# A nanobody against a CPXCG motif-containing cysteine-rich protein

The starting nanobody lay against the edge of a target strand, with CDR3 pairing backbone to backbone with the target's Gly24 and continuing toward Asp35 and Asp37. Its arginine-rich CDR2 faced the target's acidic Asp18, Glu21 and Asp42, while CDR1 rested on Tyr20. The target was a CPXCG motif-containing cysteine-rich protein from a Desulfobacteraceae bacterium, possibly a single domain of it.

Target sequence: MQCPYCGCQKFYVKDSDDEYETYGFDCESGEVCFDPDIADSDIPELCDDSHIYCEKCAWNGKYNEIKI

Starting nanobody: QVQLVESGGGLVQAGGSLRLSCAVSGRISEIYTFGWFRQAPGKEREFVATIRWRRGRTLYADSVKGRFTISRDTAKNMVFLQMNSLKIEDTALYYCAVSLSKYYYRIREESFYDYWGQGTQVTVSS

The predicted pose of the binder on its target:
Amino acid sequence: MQCPYCGCQKFYVKDSDDEYETYGFDCESGEVCFDPDIADSDIPELCDDSHIYCEKCAWNGKYNEIKI
Amino acid sequence: QVQLVESGGGLVQAGGSLRLSCAVSGRISEIYTFGWFRQAPGKEREFVATIRWRRGRTLYADSVKGRFTISRDTAKNMVFLQMNSLKIEDTALYYCAVSLSKYYYRIREESFYDYWGQGTQVTVSS
């Protein structure tokens, strides 16, 4: 899993209720990993249609675009 | 550019209290996260507390939880650290730090933070 533009494996999602509440996830292991210090109840559920943002470049799109 | 100036450090007896302040200037609209770190002599700098700027959610190191409180004043662009029940082990140079990152991951690590103050000394005596 990596960004289709720059190959970065680090992304973030925005909270559904507040676009300024963001959560980073890392894909280097081949799995989605959020920060373990963030409470499980605060971690957004990623679905195929979830909107995600590349950490490194301006690419953003759907989660299913990086799954393969 | 972001600039940070800490103040409020000093000498205090064990069991006492201090309140640290961090004044923030520059491109403050880009800031997502504030943190406090500390460095005791001969040790590596360690995480103390962090606060998300807009919503004010906090995270504390286990060693300070229940004794220290991080807060912010969004109108004055200031961040505070209220330190109660101080221990000799709290003696350190305390740094204010900010992150501009939307990639909220490993927020206890120094590498998450982009700009740092020069630090203010806290000395706790027996």

All structures and mutation effects here were predicted by computer, not measured. Residues are numbered sequentially along each chain, not by an antibody scheme. Every mutation was in the nanobody and was made on the best design so far.

## 1. Ile107Leu

Ile107, in CDR3, hydrogen-bonded through its backbone to the target's Asp35. With leucine, computed binding went down sharply. No reliable pose emerged, so there were no new contacts to inspect. Isoleucine's β-branch may have helped hold the backbone in position.

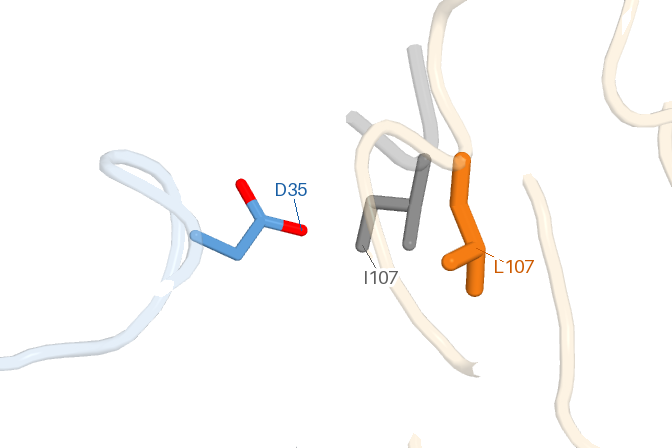
Ile107Leu beside the target's Asp35, with the old side chain gray, the new one orange and target residues blue. Dashes in these pictures mark polar contacts in a single prediction; the discussion ignores those that don't recur across predictions.

## 2. Tyr32Lys/Tyr103Met

Tyr32 in CDR1 lay against the target's Tyr20, and Tyr103 in CDR3 nestled among its Lys10, Phe11, Gly24, Phe25 and Glu55. The pair was predicted to be harmful, and the complex became uncertain. Both mutations removed a contacting aromatic ring, and either could have been responsible.

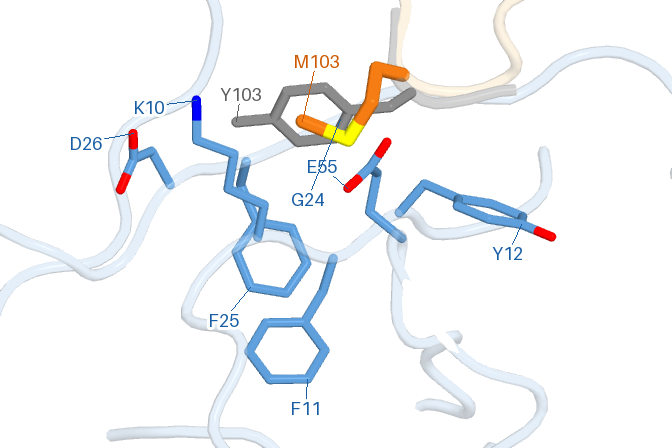
Tyr103Met among target residues including Lys10, Phe11, Phe25 and Glu55.

## 3. Arg108Lys

Arg108, in CDR3, leaned on the target's Asp37 and formed a salt bridge with it. Lysine came out far behind in the prediction, with no dependable placement. Positive charge alone was apparently insufficient; arginine's reach and flat guanidinium group probably suited this carboxylate better.

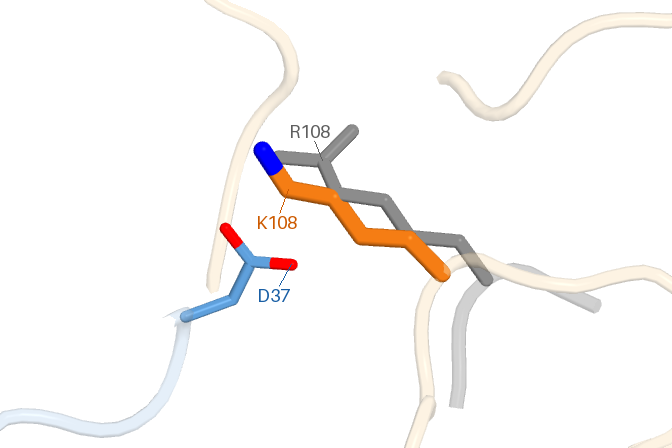
Arg108Lys next to the target's Asp37.

## 4. Lys102Phe/Ser111Asp

Within CDR3, Lys102 touched the target's Tyr12 and Thr22 and made a backbone hydrogen bond to Thr22, whereas Ser111 had no lasting contact. This design badly underperformed in silico and could not be placed with confidence. It lost a positive charge and gained a negative one, plausibly a poor trade against an acidic target, though the two effects could not be separated.

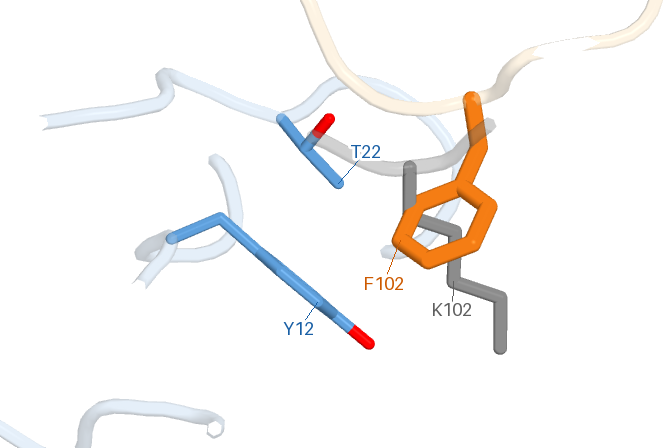
Lys102Phe with the target's Tyr12 and Thr22.

## 5. Lys102Arg/Tyr104Val

Lys102 sat against the target's Tyr12 and Thr22, while Tyr104 made the backbone pairing with Gly24 and reached Ile38 with its ring. Computed binding went up, and both mutations were carried forward. Arg102 kept the lysine's contacts, and Val104 kept the pairing but gave up Ile38. Valine favors extended backbones and may have steadied the pairing, but neither mutation could be credited alone.

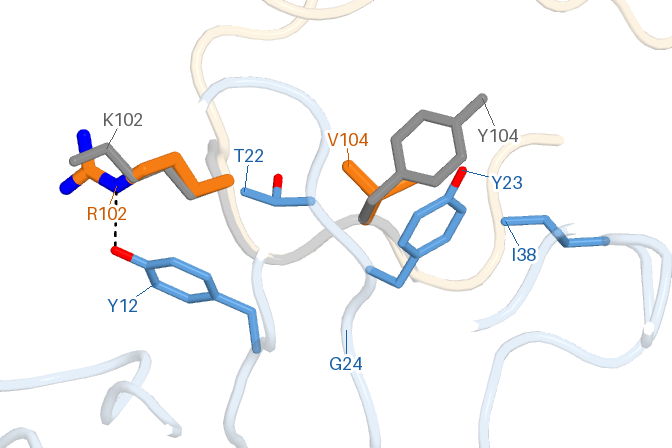
Lys102Arg/Tyr104Val with the target's Tyr12, Thr22, Gly24 and Ile38.

## 6. Arg102Ile

Arg102 rested on the target's Tyr12 and Thr22, bonding to the latter through its backbone. Isoleucine came out behind in the prediction, although it retained all those contacts. The loss may instead have reflected the missing charge or the shorter side chain.

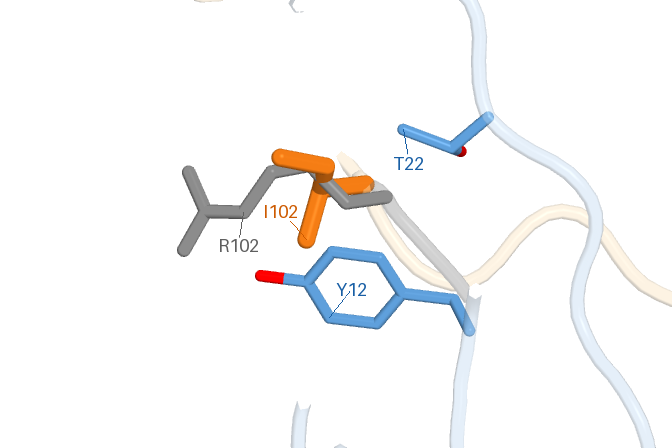
Arg102Ile against the target's Tyr12 and Thr22.

## 7. Ile31Tyr

Ile31, in CDR1, made no consistent contact with the target. Tyrosine outperformed it in silico and was kept. The new ring only grazed the target's Tyr20, but its neighbors shifted: the nanobody's Glu30 now met Tyr20, Arg54 packed against Glu21, and Arg55 made a backbone hydrogen bond to Glu21, while Arg52 lost its packing there. The benefit probably came from this reseating of CDR1 and CDR2 more than from the ring's own contact.

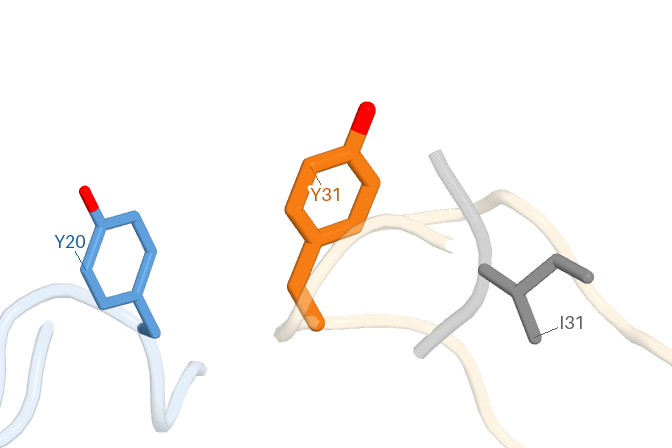
Ile31Tyr near the target's Tyr20, with the old binder laid onto the new pose.

## 8. Ile107Arg

Ile107 still held the target's Asp35 through its backbone. Arginine was predicted to be very harmful, leaving no trustworthy pose. A nearby aspartate was no guarantee that a positive charge would help. Like leucine, arginine lacks a β-branch, consistent with isoleucine having a role in shaping the loop.

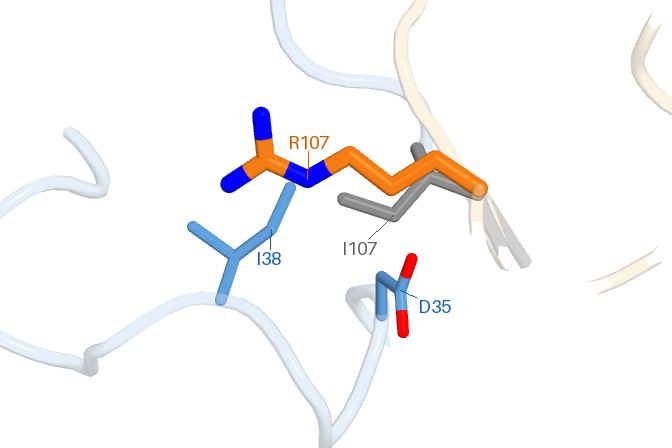
Ile107Arg near the target's Asp35 and Ile38, with the variant laid onto the earlier design's pose.

## 9. Arg102Phe

This mutation replaced the arginine lying on the target's Tyr12 and Thr22. Computed binding fell steeply, and the docking was unresolved. Phenylalanine was thus damaging even without Ser111Asp. A rigid, uncharged ring seemed a poor substitute for a flexible basic chain here.

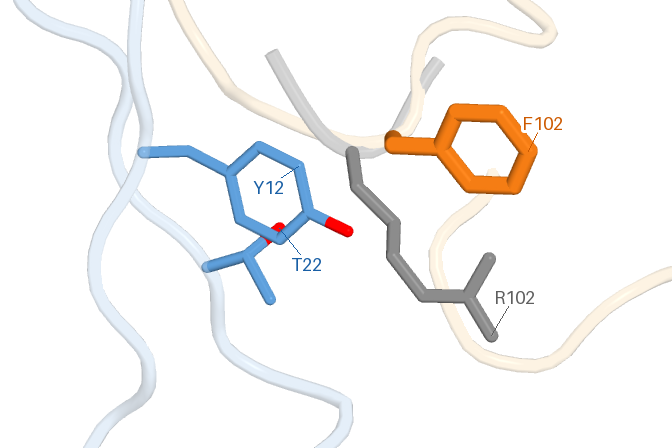
Arg102Phe beside the target's Tyr12 and Thr22.

## 10. Arg102Lys/Val104Tyr

Arg102 contacted the target's Tyr12 and Thr22, and Val104 now touched Thr22 besides pairing with Gly24. Restoring the starting residues was predicted to be harmless but brought no gain, so Arg102 and Val104 stayed. Both backbone bonds survived; Lys102 packed only on Tyr12, and Tyr104 reached the target's Tyr23 and Ile38. The nanobody's Tyr31 also settled onto Tyr20 and Thr22, which may explain why the earlier gap between these pairs had closed.

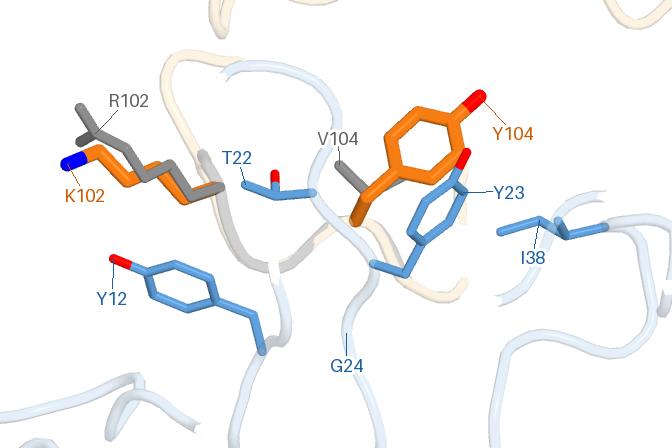
Arg102Lys/Val104Tyr with the target's Tyr12, Thr22, Tyr23, Gly24 and Ile38.

## 11. Val104Tyr

Here Val104, touching the target's Thr22 and paired with Gly24, was changed while Arg102 remained. The design underperformed in silico. Tyr104 kept the pairing and again reached Tyr23 and Ile38, while the nanobody's Arg55 lost its backbone bond to the target's Glu21. That bond had also gone in design 10, so it did not explain the difference. The positions seemed coupled, with tyrosine tolerated alongside Lys102 but less so alongside Arg102.

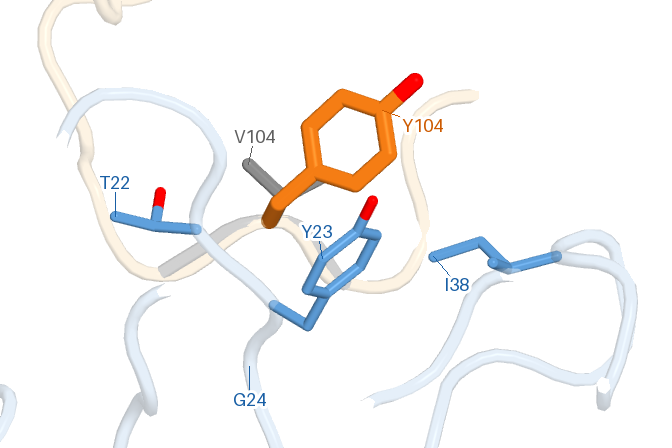
Val104Tyr with the target's Thr22, Tyr23, Gly24 and Ile38.

## 12. Val104His

The same valine, set against the target's Thr22 and Gly24, became histidine, and computed binding went down. His104 preserved the pairing and added hydrogen bonds to Thr22, including its backbone. However, the nanobody's Arg54 and Arg55 lost contacts with the target's Glu21, and Arg57 stopped packing on Asp42. The local gains may have come at the expense of CDR2's fit.

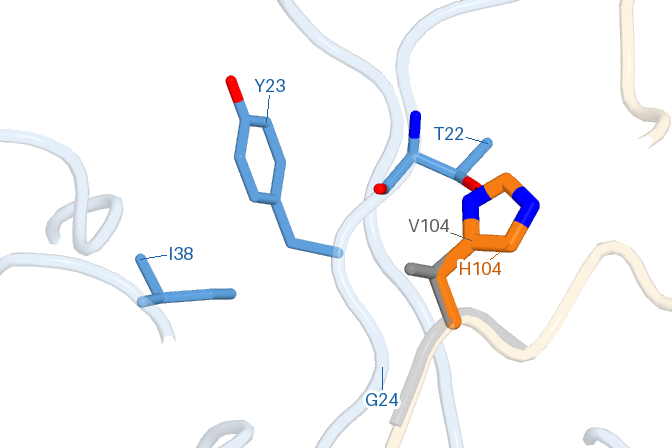
Val104His with the target's Thr22, Tyr23, Gly24 and Ile38.

## 13. Arg108Glu

Arg108 was salt-bridged to the target's Asp37. Reversing its charge was predicted to be severely harmful, and no credible complex remained. Glutamate would be expected to repel Asp37, and together with the lysine result this pointed to a specific preference for arginine.

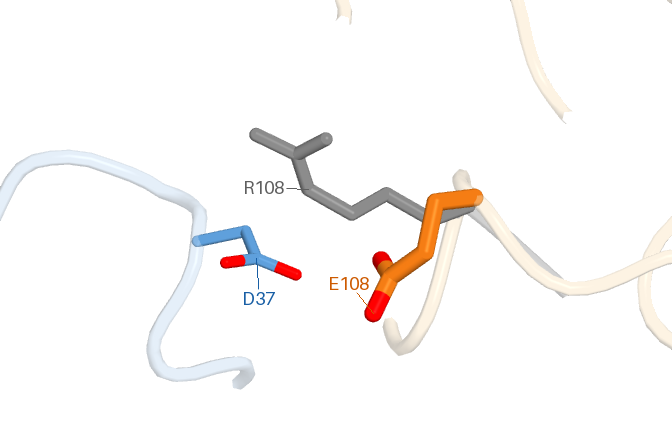
Arg108Glu near the target's Asp37, with the variant laid onto the earlier design's pose.

## 14. Arg102Pro

Arg102 spanned the target's Tyr12 and Thr22. Proline came out behind in the prediction. It kept Tyr12 and the backbone bond but no longer packed on Thr22, and CDR2 lost some contacts with the target's Glu21. Every uncharged residue tried here had cost something, suggesting that a long, basic side chain mattered.

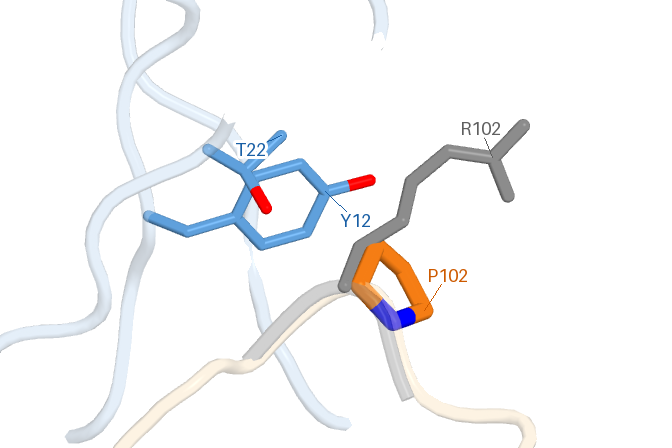
Arg102Pro with the target's Tyr12 and Thr22.

## 15. Val104Gln

Val104 lay on the target's Thr22 and paired with Gly24. With glutamine, computed binding dropped a long way. Both contacts persisted, while the nanobody's Arg54 came off the target's Asp18 and Glu21. A flexible polar chain may have supported the strand less well, but the contacts did not account for so large a loss.

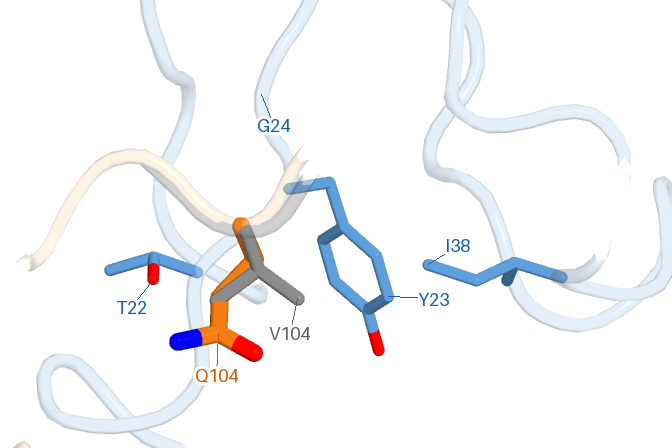
Val104Gln with the target's Thr22, Tyr23, Gly24 and Ile38.

## 16. Tyr105Phe

Tyr105, in CDR3, lay across the target's Asp26, Phe34 and Asp35. Removing its hydroxyl was neutral in the prediction, and tyrosine was retained. Phenylalanine touched the same residues, so the ring appeared to do the work.

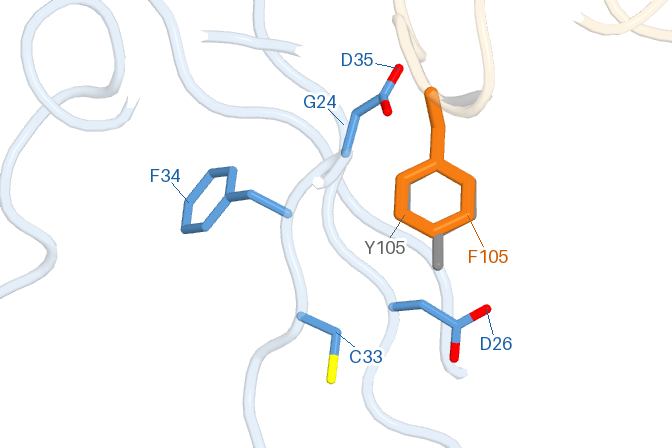
Tyr105Phe with the target's Asp26, Phe34 and Asp35.

## 17. Tyr103Arg

Tyr103 occupied the patch formed by the target's Lys10, Phe11, Gly24, Phe25 and Glu55. Arginine greatly underperformed in silico, without a convincing pose. Any attraction to Glu55 was probably outweighed by lost aromatic packing and the nearness of Lys10. The methionine in design 2 fitted a need for the ring, though it was never tested alone.

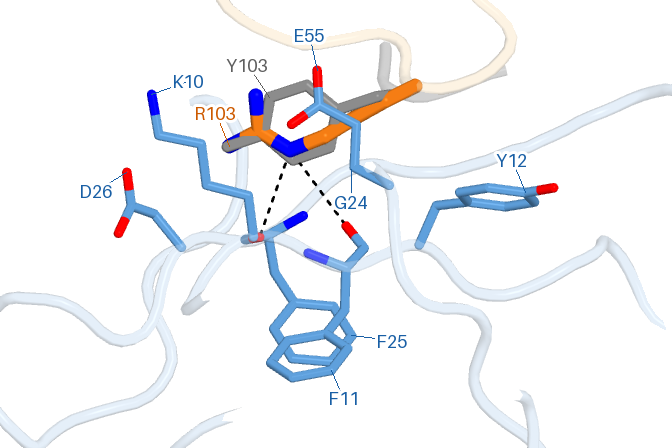
Tyr103Arg among target residues including Lys10, Phe11, Phe25 and Glu55.

## 18. Arg106Lys

Arg106, in CDR3, engaged the target's Asp35 through its backbone. Lysine was predicted to be harmless, and with no gain the arginine stayed. The hydrogen bond persisted, as one might expect for a contact made by the main chain, unlike the side-chain salt bridge at position 108.

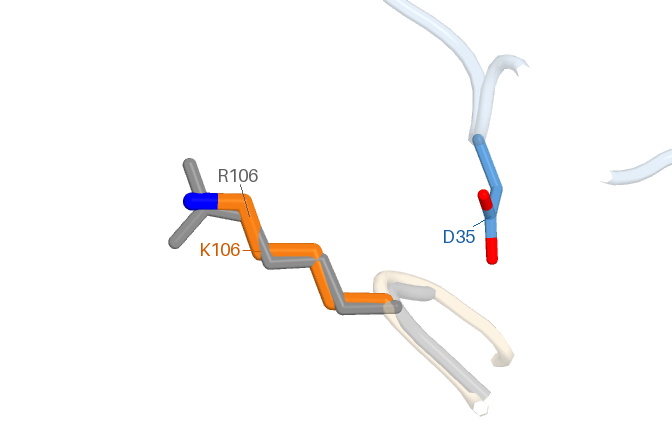
Arg106Lys beside the target's Asp35.

## 19. Leu59Asn

Leu59, in CDR2, only brushed the target's Asp37. Asparagine came out ahead in the prediction and was adopted. It hydrogen-bonded to the backbone of Asp37, plausibly turning a marginal hydrophobic contact into a useful polar one. Meanwhile the nanobody's Tyr31 settled on the target's Tyr20 and Thr22, Arg52 moved its hydrogen bond from the backbone of Thr22 to that of Tyr20, and Arg102 stopped packing on Thr22.

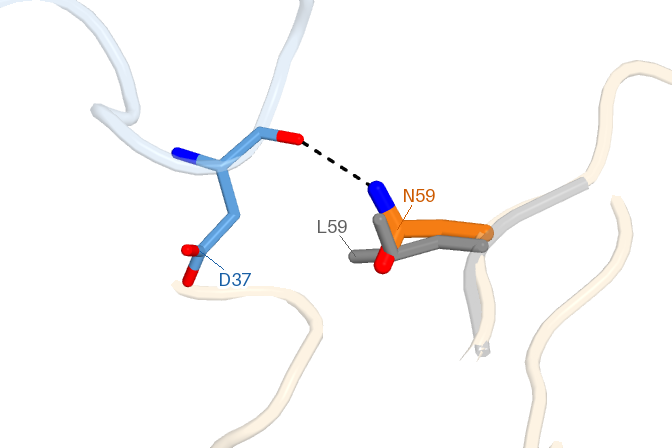
Leu59Asn next to the target's Asp37.

## The resulting nanobody

Design 19 was the best overall, carrying Ile31Tyr/Leu59Asn/Lys102Arg/Tyr104Val. It came out far ahead of the start in the prediction, with a confidently modelled interface.

Final nanobody: QVQLVESGGGLVQAGGSLRLSCAVSGRISEYYTFGWFRQAPGKEREFVATIRWRRGRTNYADSVKGRFTISRDTAKNMVFLQMNSLKIEDTALYYCAVSLSRYVYRIREESFYDYWGQGTQVTVSS

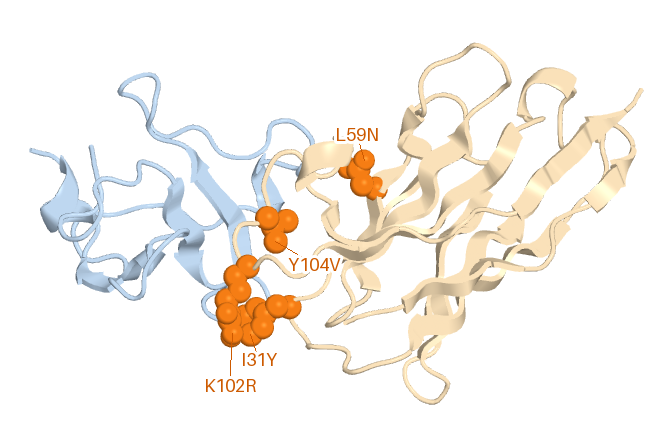
The whole final complex, with the target pale blue, the nanobody pale orange and side chains that differ from the start as orange spheres.

## What the predictions favor

The predictions favor a CDR3 whose backbone bonds to the target's Thr22, Gly24 and Asp35, with side chains that support that path. They prefer a long, basic residue at 102, tyrosine at 103, isoleucine at 107 and arginine at 108, facing the target's Asp37. Alongside Arg102, compact valine suits position 104, while tyrosine held level there only with Lys102. Position 105 accepts tyrosine or phenylalanine, and 106 arginine or lysine.

Outside CDR3, they favor tyrosine at 31, near the target's Tyr20, and asparagine at 59, bonding to the backbone of Asp37. The CDR2 arginines at 52, 54, 55 and 57 formed salt bridges with the target's Asp18, Glu21 and Asp42, although they were never varied.

The changes to avoid are uncharged residues at 102, especially phenylalanine, loss of the ring at 103, glutamine or histidine at 104, leucine or arginine at 107, and lysine or glutamate at 108. Although this surface is acidic, added positive charge was predicted to be very harmful where it displaced Tyr103 or Ile107.